The target is a bacterial L-rhamnose 1-epimerase: MKRFGSVVRLRPEKEAEYRQLHAEVWPQVLDRITRSNIRNFTIFLRDGLLFSYLEYVGSDYDADMEAIAQDPHTREWWALTDLCQERMATSPDSQWAPMEQVFHHD

The starting binder is a nanobody, numbered sequentially along its chain: QLQLVESGGGLVQPGGSLRLSCEASGFTFSSNVMGWYRQAPGKQRELVAFILSGGTTVYADSVKGRFTISRDNAKNTVYLQMNSLRPEDTAIYYCAKITLGWPPPGPGSRDYWGKGTPVTVSS

Predicted starting complex, target first:
């Protein structure tokens, strides 16, 4: 099992839209997440920052992430959610900035 | 080798039009999301538009109705038609091969950018 944290800014004028989108996430997007061996995918919001947490329980991470990246439903979903976000200045080449794990207790 | 080469930028008066082009090589163009970002001096790079492999287009609010993104998969080229240009559209415009959404660390998780083409909207 691997654990991943990431952060991105939420555009303040898009908060209502972002919350509405995540109240009714498309079933095909949820299915793709599950089929790529992702569990406990959670997004937190505080002070204009979105923090994501997920657990990966698969055996071929690169293949599972590539399958997500190529999924047509997930791409359309992300085109909507990316519009609500602003990239971190320190991580301009990725939408979500990866975070270092500094502690874990089972 | 992955390459993205923008062209079509320049100086234009307010209300004018420009068409940007981006020629791509080194990857399967037709199966990838392409987009345009822009960066004005002293500001962060911001989204302008995406075009998905199936042709669906998405625009930032600031350009919706004025800009049109399109692609020609036979020519490995993405276009940005910019109409009704305003001084606030002044920026360097970057073509990009984009990985949308949350990008867990991995080989497909990074965007690739062209060198950019400058656009100046000024009288």
């Amino acid at each position: 099992m691997k654990r991943f944290g990431s952060v991105v800014r939420l555009r303040p004028e898009k908060e209502a839209e972002y919350r509405q989108l995540h109240a009714e996430v498309w079933p095909q997007v949820l299915d793709r997440i599950t089929r790529s061996n992702i569990r406990n995918f959670t997004i937190f919001l505080r002070d204009g920052l979105l923090f994501s947490y997920l657990e990966y329980v698969g055996s071929d991470y690169d293949a599972d992430m590539e399958a997500i990246a190529q999924d047509p439903h997930t791409r359309e979903w992300w085109a909507l959610t990316d519009l609500c976000q602003e990239r971190m200045a320190t991580s301009p080449d990725s939408q979500w900035a990866p975070m270092e794990q500094v502690f874990h207790h089972d | 080798q992955l390459q993205l080469v923008e062209s079509g930028g320049g100086l234009v008066q307010p209300g004018g039009s420009l068409r940007l082009s981006c020629e791509a090589s080194g990857f399967t163009f037709s199966s990838n999301v392409m987009g345009w970002y822009r960066q004005a001096p002293g500001k962060q790079r911001e989204l302008v538009a995406f075009i998905l492999s199936g042709g669906t287009t998405v625009y930032a609010d600031s350009v919706k109705g004025r800009f049109t993104i399109s692609r020609d998969n036979a020519k490995n080229t993405v276009y940005l038609q910019m109409n009704s240009l305003r001084p606030e559209d002044t920026a360097i415009y970057y073509c990009a091969k984009i990985t949308l959404g949350w990008p867990p660390p991995g080989p497909g998780s990074r965007d690739y950018w062209g060198k950019g083409t400058p656009v100046t909207v000024s009288s």

All structures and binding effects here are model predictions, and experiments might show something different.

Is this binder improved by L52N?

It appears not; predicted binding worsens. The binder's L52, in CDR2, rests against the target's R75 and E76. Polar asparagine is probably a poorer partner than leucine for the hydrocarbon stems of those side chains, though the mutant cannot be placed reliably on the target. The starting design remains the incumbent, the best design so far.

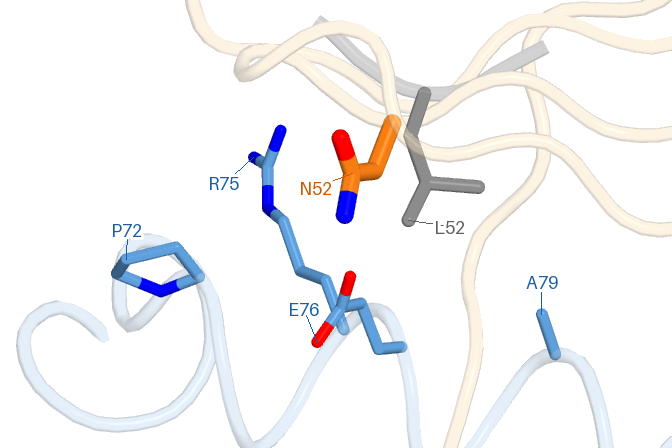
L52N near target residues R75 and E76, with the old side chain in gray, the new one in orange and the target's residues in blue. Dashes in these pictures mark polar contacts in a single prediction; the text follows the consensus of the predictions, so the two can differ.

I'm deciding whether to order the W102F mutant. Does it bind better or worse than the incumbent?

Worse; modelled binding drops. W102, in CDR3, sits in a hydrophobic pocket formed by the target's I38, F41, L54, I68, W78 and W96. The smaller phenylalanine may give up packing that this design cannot spare, but its position is too uncertain to confirm that. Tryptophan stays.

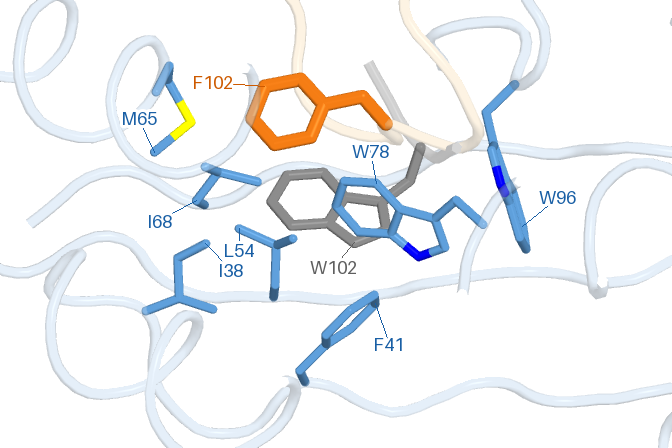
W102F among target residues including I38, F41, W78 and W96.

What would you expect G101S to do to the strength of binding, if anything?

Probably weaken it, according to the prediction, so the replacement is dropped. The backbone of the binder's G101 makes a hydrogen bond to the target's D82. Serine could crowd this spot or restrict a CDR3 bend that glycine allows, although no dependable structure of the mutant complex emerges.

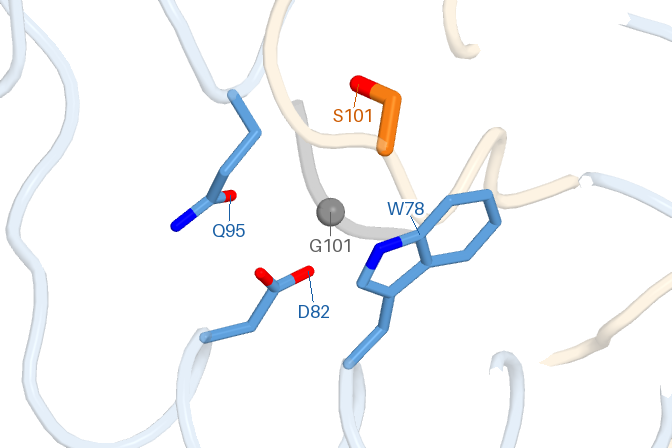
G101S beside the target's W78, D82 and Q95.

Does R110P confer improved recognition of the target?

No, predicted recognition worsens, and arginine is retained. R110, in CDR3, forms a salt bridge with the target's D93. Proline removes the positive charge and constrains the backbone. Either could be responsible, and how the mutant would sit on the target is unclear.

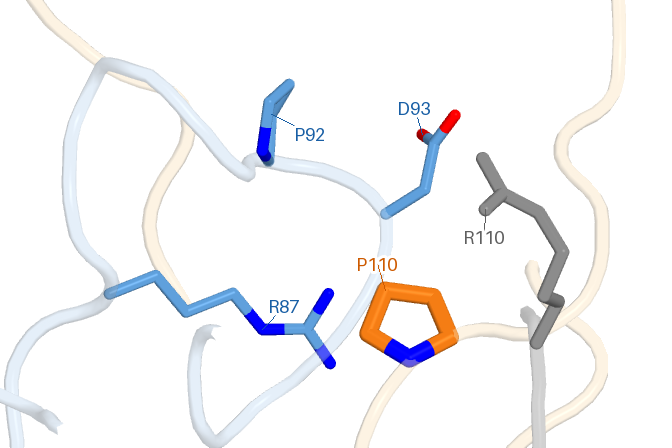
R110P laid onto the earlier design's pose, with the target's R87, P92 and D93.

Would you classify G101A as affinity-enhancing, affinity-reducing or neutral?

Affinity-reducing, as computed, so glycine stays. The mutant has no trustworthy placement, leaving the fate of the backbone hydrogen bond to the target's D82 unknown. Since alanine and serine both fare worse, the likely problem is having any side chain at this point in CDR3.

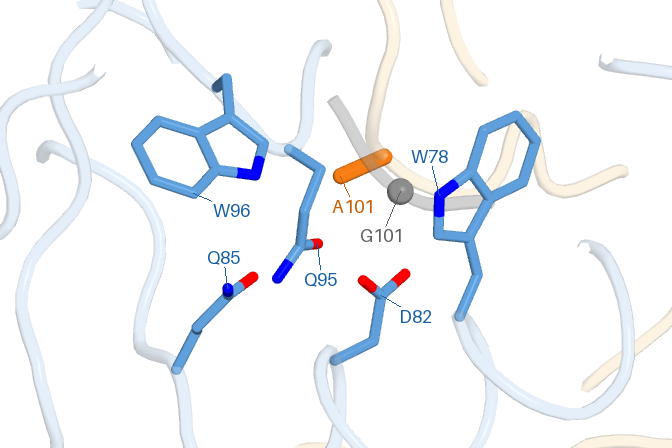
G101A with target residues including W78, D82 and W96.

Is binding gained or reduced with V58Y?

Gained, and by a large predicted margin. In CDR2, V58 touches only the target's L83, whereas tyrosine spreads across A79, L80 and L83. The broad ring probably helps by covering more of this nonpolar helix surface. The gain comes despite the loss of a backbone hydrogen bond from the binder's P105 to the target's Y61. This mutant becomes the incumbent.

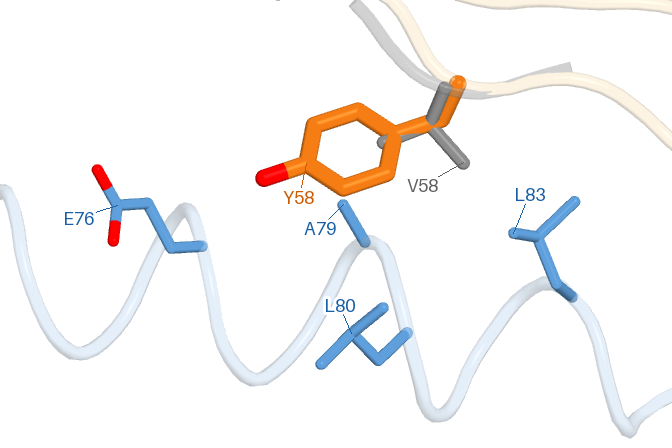
V58Y alongside the target's E76, A79, L80 and L83.

With Y58 in place, is the binder improved by W102F?

It appears not; predicted binding hardly changes. Tryptophan here contacts the target's I38, F41, L54, M65, W78 and W96, while phenylalanine meets M65, I68 and W78. Neighboring binder residues may make up the difference: P103 gains a backbone hydrogen bond to the target's S6 and contact with F41, and P105 recovers its bond to Y61. The incumbent keeps W102.

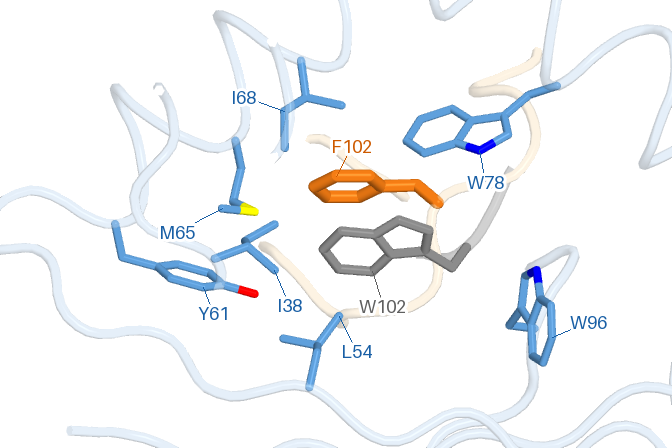
W102F in the Y58 design, with target residues including M65, I68, W78 and W96.

Suppose I order the D111R mutant. Should it bind better or worse than the incumbent?

Far worse; predicted binding drops sharply. D111, in CDR3, forms a salt bridge with the target's R87 and lies against D93, sharing a hydrogen bond with it from backbone to backbone. Arginine would put a positive charge beside R87, so repulsion is a plausible cause, although the mutant's binding geometry is unresolved. Aspartate stays.

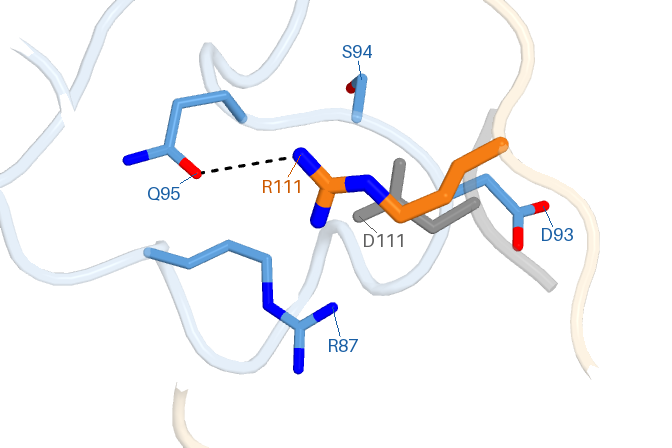
D111R near the target's R87, D93, S94 and Q95.

What effect, if any, would you expect F50M to have on binding strength?

Probably none; the two designs are predicted to be about equal. F50, in CDR2, contacts the target's A79 and D82, and methionine keeps only A79. Elsewhere, the binder's L100 loses touch with A79 while R110 gains packing against the target's D93. A flexible hydrophobic side chain seems an adequate substitute for the ring, but F50 is kept.

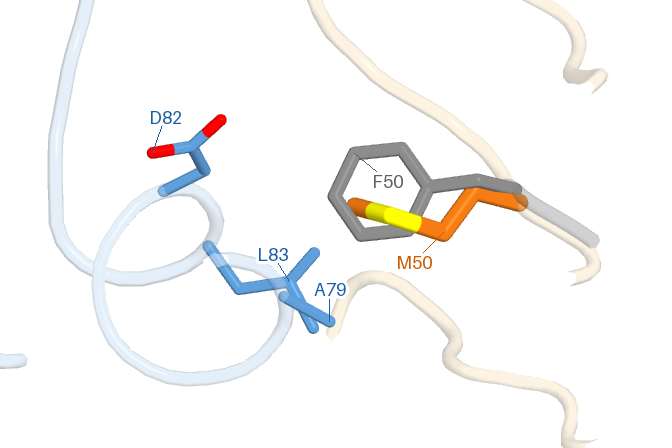
F50M beside the target's A79, D82 and L83.

Does Y58F improve recognition of the target?

No; modelled recognition is essentially unaffected. Phenylalanine preserves tyrosine's contacts with the target's A79, L80 and L83 and adds E76. This suggests that the benefit at binder position 58 comes from the aromatic ring, with little owed to the hydroxyl. The incumbent retains Y58.

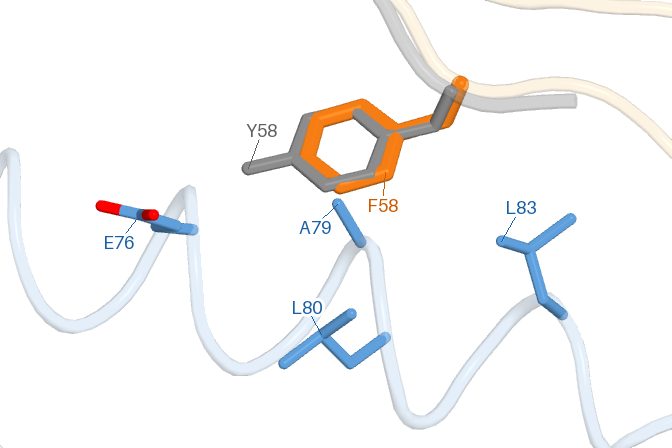
Y58F with the target's E76, A79, L80 and L83.

Is the I98K mutant affinity-enhancing, affinity-reducing or neutral?

Affinity-enhancing, in the prediction. I98, in CDR3, has no lasting contact with the target, but lysine reaches the target's D82 to form a salt bridge. That pairing apparently outweighs both the nearby positive charge of the target's R87 and the loss of contact between the binder's L100 and the target's A79. The incumbent now carries V58Y/I98K.

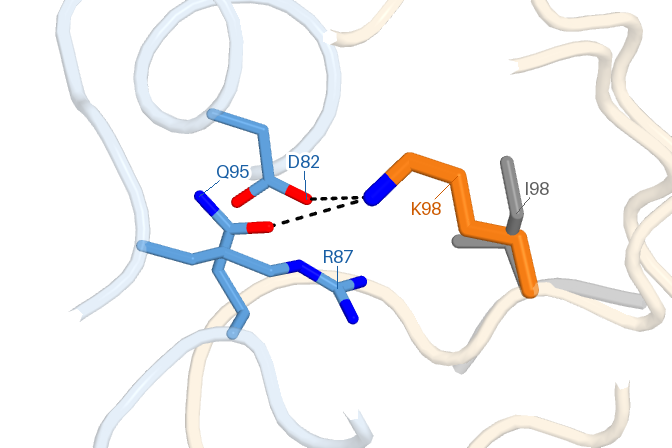
I98K near the target's D82, R87 and Q95.

Does L100W bring a gain or a reduction in binding?

A large predicted reduction, so leucine stays. L100, in CDR3, lies against the target's R75 and W78; tryptophan keeps W78 but trades R75 for A69. The binder's W102 also exchanges the target's W96 for I68, and P103 picks up contacts with the target's S6 and F41. The bulky ring may shift the loop unfavorably, despite these new contacts.

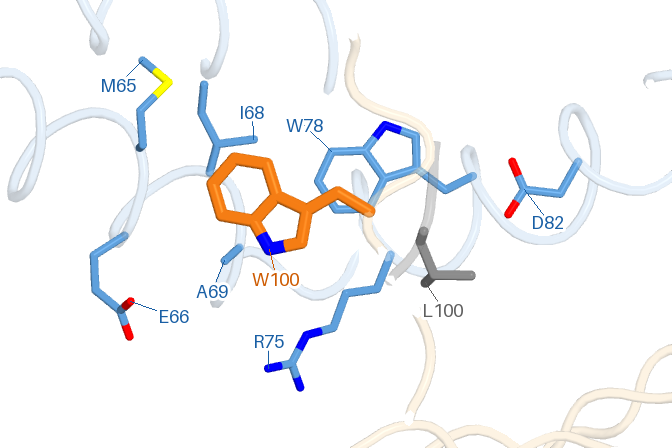
L100W among target residues including A69, R75 and W78.

Now that the binder carries V58Y/I98K, is it improved by W102F?

It appears not; computed binding is about the same. Phenylalanine retains the target's I38, F41 and W78, and swaps L54 and W96 for M65 and I68. The binder's G101 and P103 gain backbone hydrogen bonds to the target's W96 and S6, respectively, and P103 meets F41. These additions may offset the smaller ring, but with no net advantage, W102 remains.

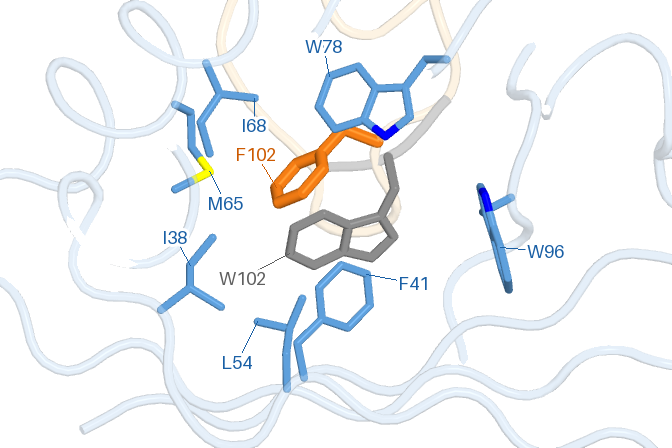
W102F in the V58Y/I98K design, with target residues including I38, F41, M65, I68 and W78.

I'm considering the S31W mutant. Does it bind better or worse than the incumbent?

Much worse, by prediction, and it is set aside. Both serine and tryptophan at this CDR1 position make a backbone hydrogen bond to the target's R75. Elsewhere, the binder's framework residue Q44 loses its hydrogen bond to the backbone of the target's R87. The local contacts do not explain so large a drop.

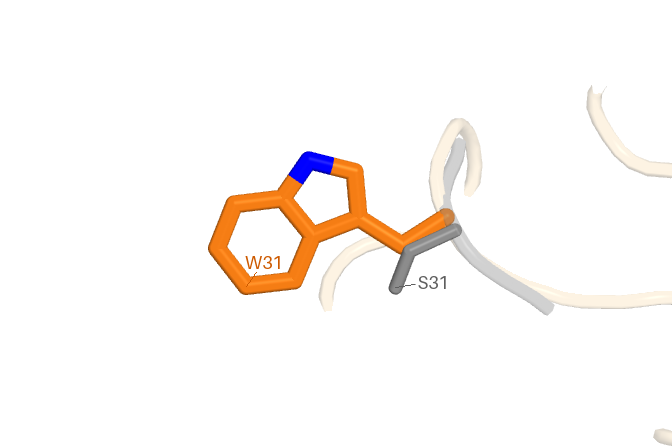
S31W on the binder, with no target residue close enough to be drawn.

How would you expect T57A to affect the strength of binding, if at all?

It is predicted to strengthen it. Neither threonine nor alanine at this CDR2 position touches the target consistently, so the contacts offer no explanation. An indirect effect on neighboring Y58 is conceivable but speculative. The replacement is carried forward, making the incumbent T57A/V58Y/I98K.

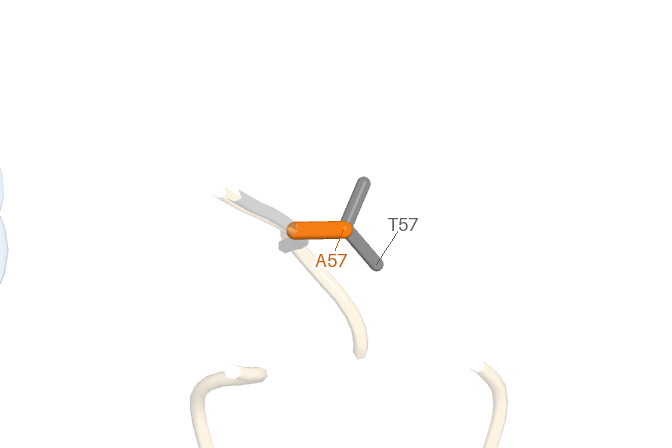
T57A on the binder, with no target residue near enough to show.

Does L100H give better recognition of the target?

No, predicted recognition worsens greatly, and L100 is kept. Like tryptophan, histidine holds on to the target's W78 but leaves R75 for A69. The binder also loses the hydrogen bonds from G101 to the target's D82 and from Q44 to R87, along with F50's contact with L83. New contacts from W102 to the target's T74, and from P103 to S6 and F41, evidently do not compensate. Leucine's branched aliphatic shape seems to fit here better than either ring.

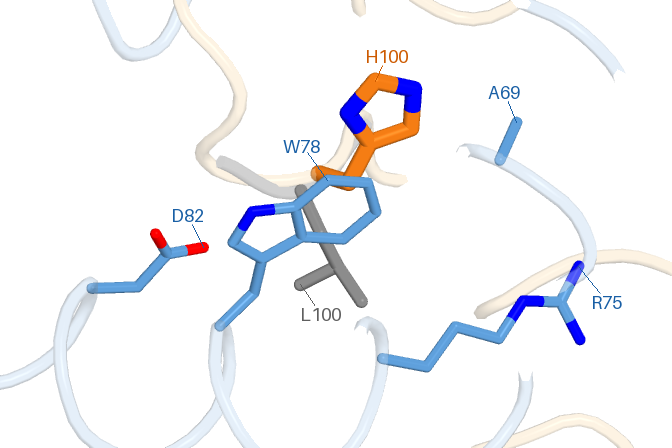
L100H beside the target's A69, R75, W78 and D82.

How should R110I be classified: affinity-enhancing, affinity-reducing or neutral?

Affinity-reducing, as modelled, so the incumbent stands. Arginine's salt bridge to the target's D93 disappears, and isoleucine only grazes D93 and S94. The binder's P103 and P105 also lose contact with the target's W78 and P98, respectively. As isoleucine and proline both do worse, the missing positive charge is a likely common cause.

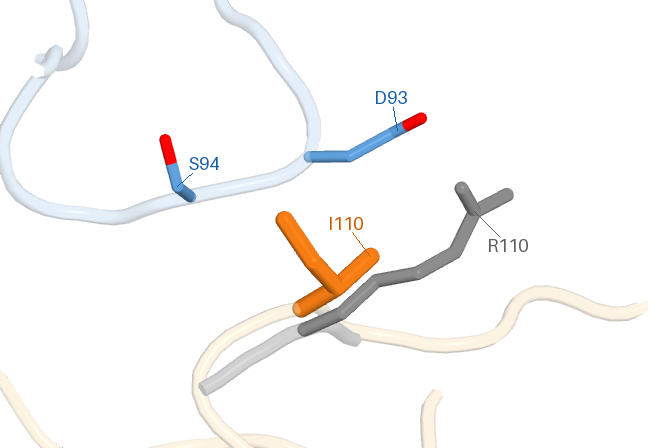
R110I next to the target's D93 and S94.

Which design comes out best overall?

The T57A/V58Y/I98K mutant, which has a confidently modelled interface and is predicted to bind far better than the starting nanobody. Its sequence is: QLQLVESGGGLVQPGGSLRLSCEASGFTFSSNVMGWYRQAPGKQRELVAFILSGGTAYYADSVKGRFTISRDNAKNTVYLQMNSLRPEDTAIYYCAKKTLGWPPPGPGSRDYWGKGTPVTVSS

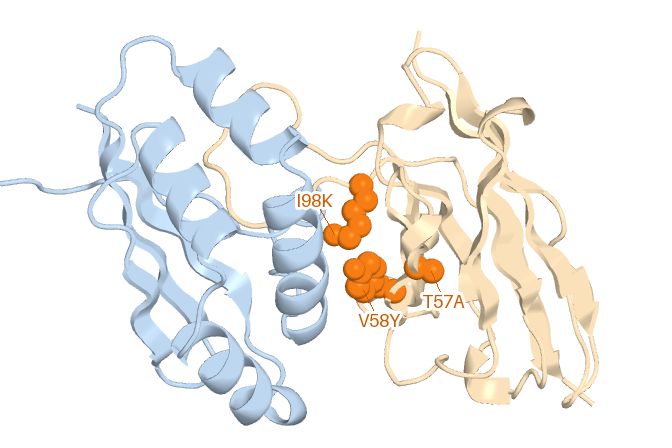
The whole final complex, with the target in pale blue, the binder in pale orange and the side chains of A57, Y58 and K98 as orange spheres.

What does this target want from a binder?

The predictions favor nonpolar coverage of its helical surface and pocket. Binder position 58 does well with an aromatic ring, tyrosine or phenylalanine, over the target's A79 and L83. Leucine is preferred at 52, against the target's E76, and at 100, against R75 and W78, while position 50 accepts phenylalanine or methionine. Tryptophan is the safer pocket residue at 102, since phenylalanine matches it only in designs already carrying Y58.

They also favor complementary charges in CDR3: K98 for the target's D82, R110 for its D93 and D111 for its R87. Glycine is preferred at 101, and alanine beats threonine at 57 without steady target contact.

The replacements to avoid, on these predictions, are those that remove the charge at 110, reverse it at 111, add even a small side chain at 101, or place an aromatic ring at 100, asparagine at 52 or tryptophan at 31.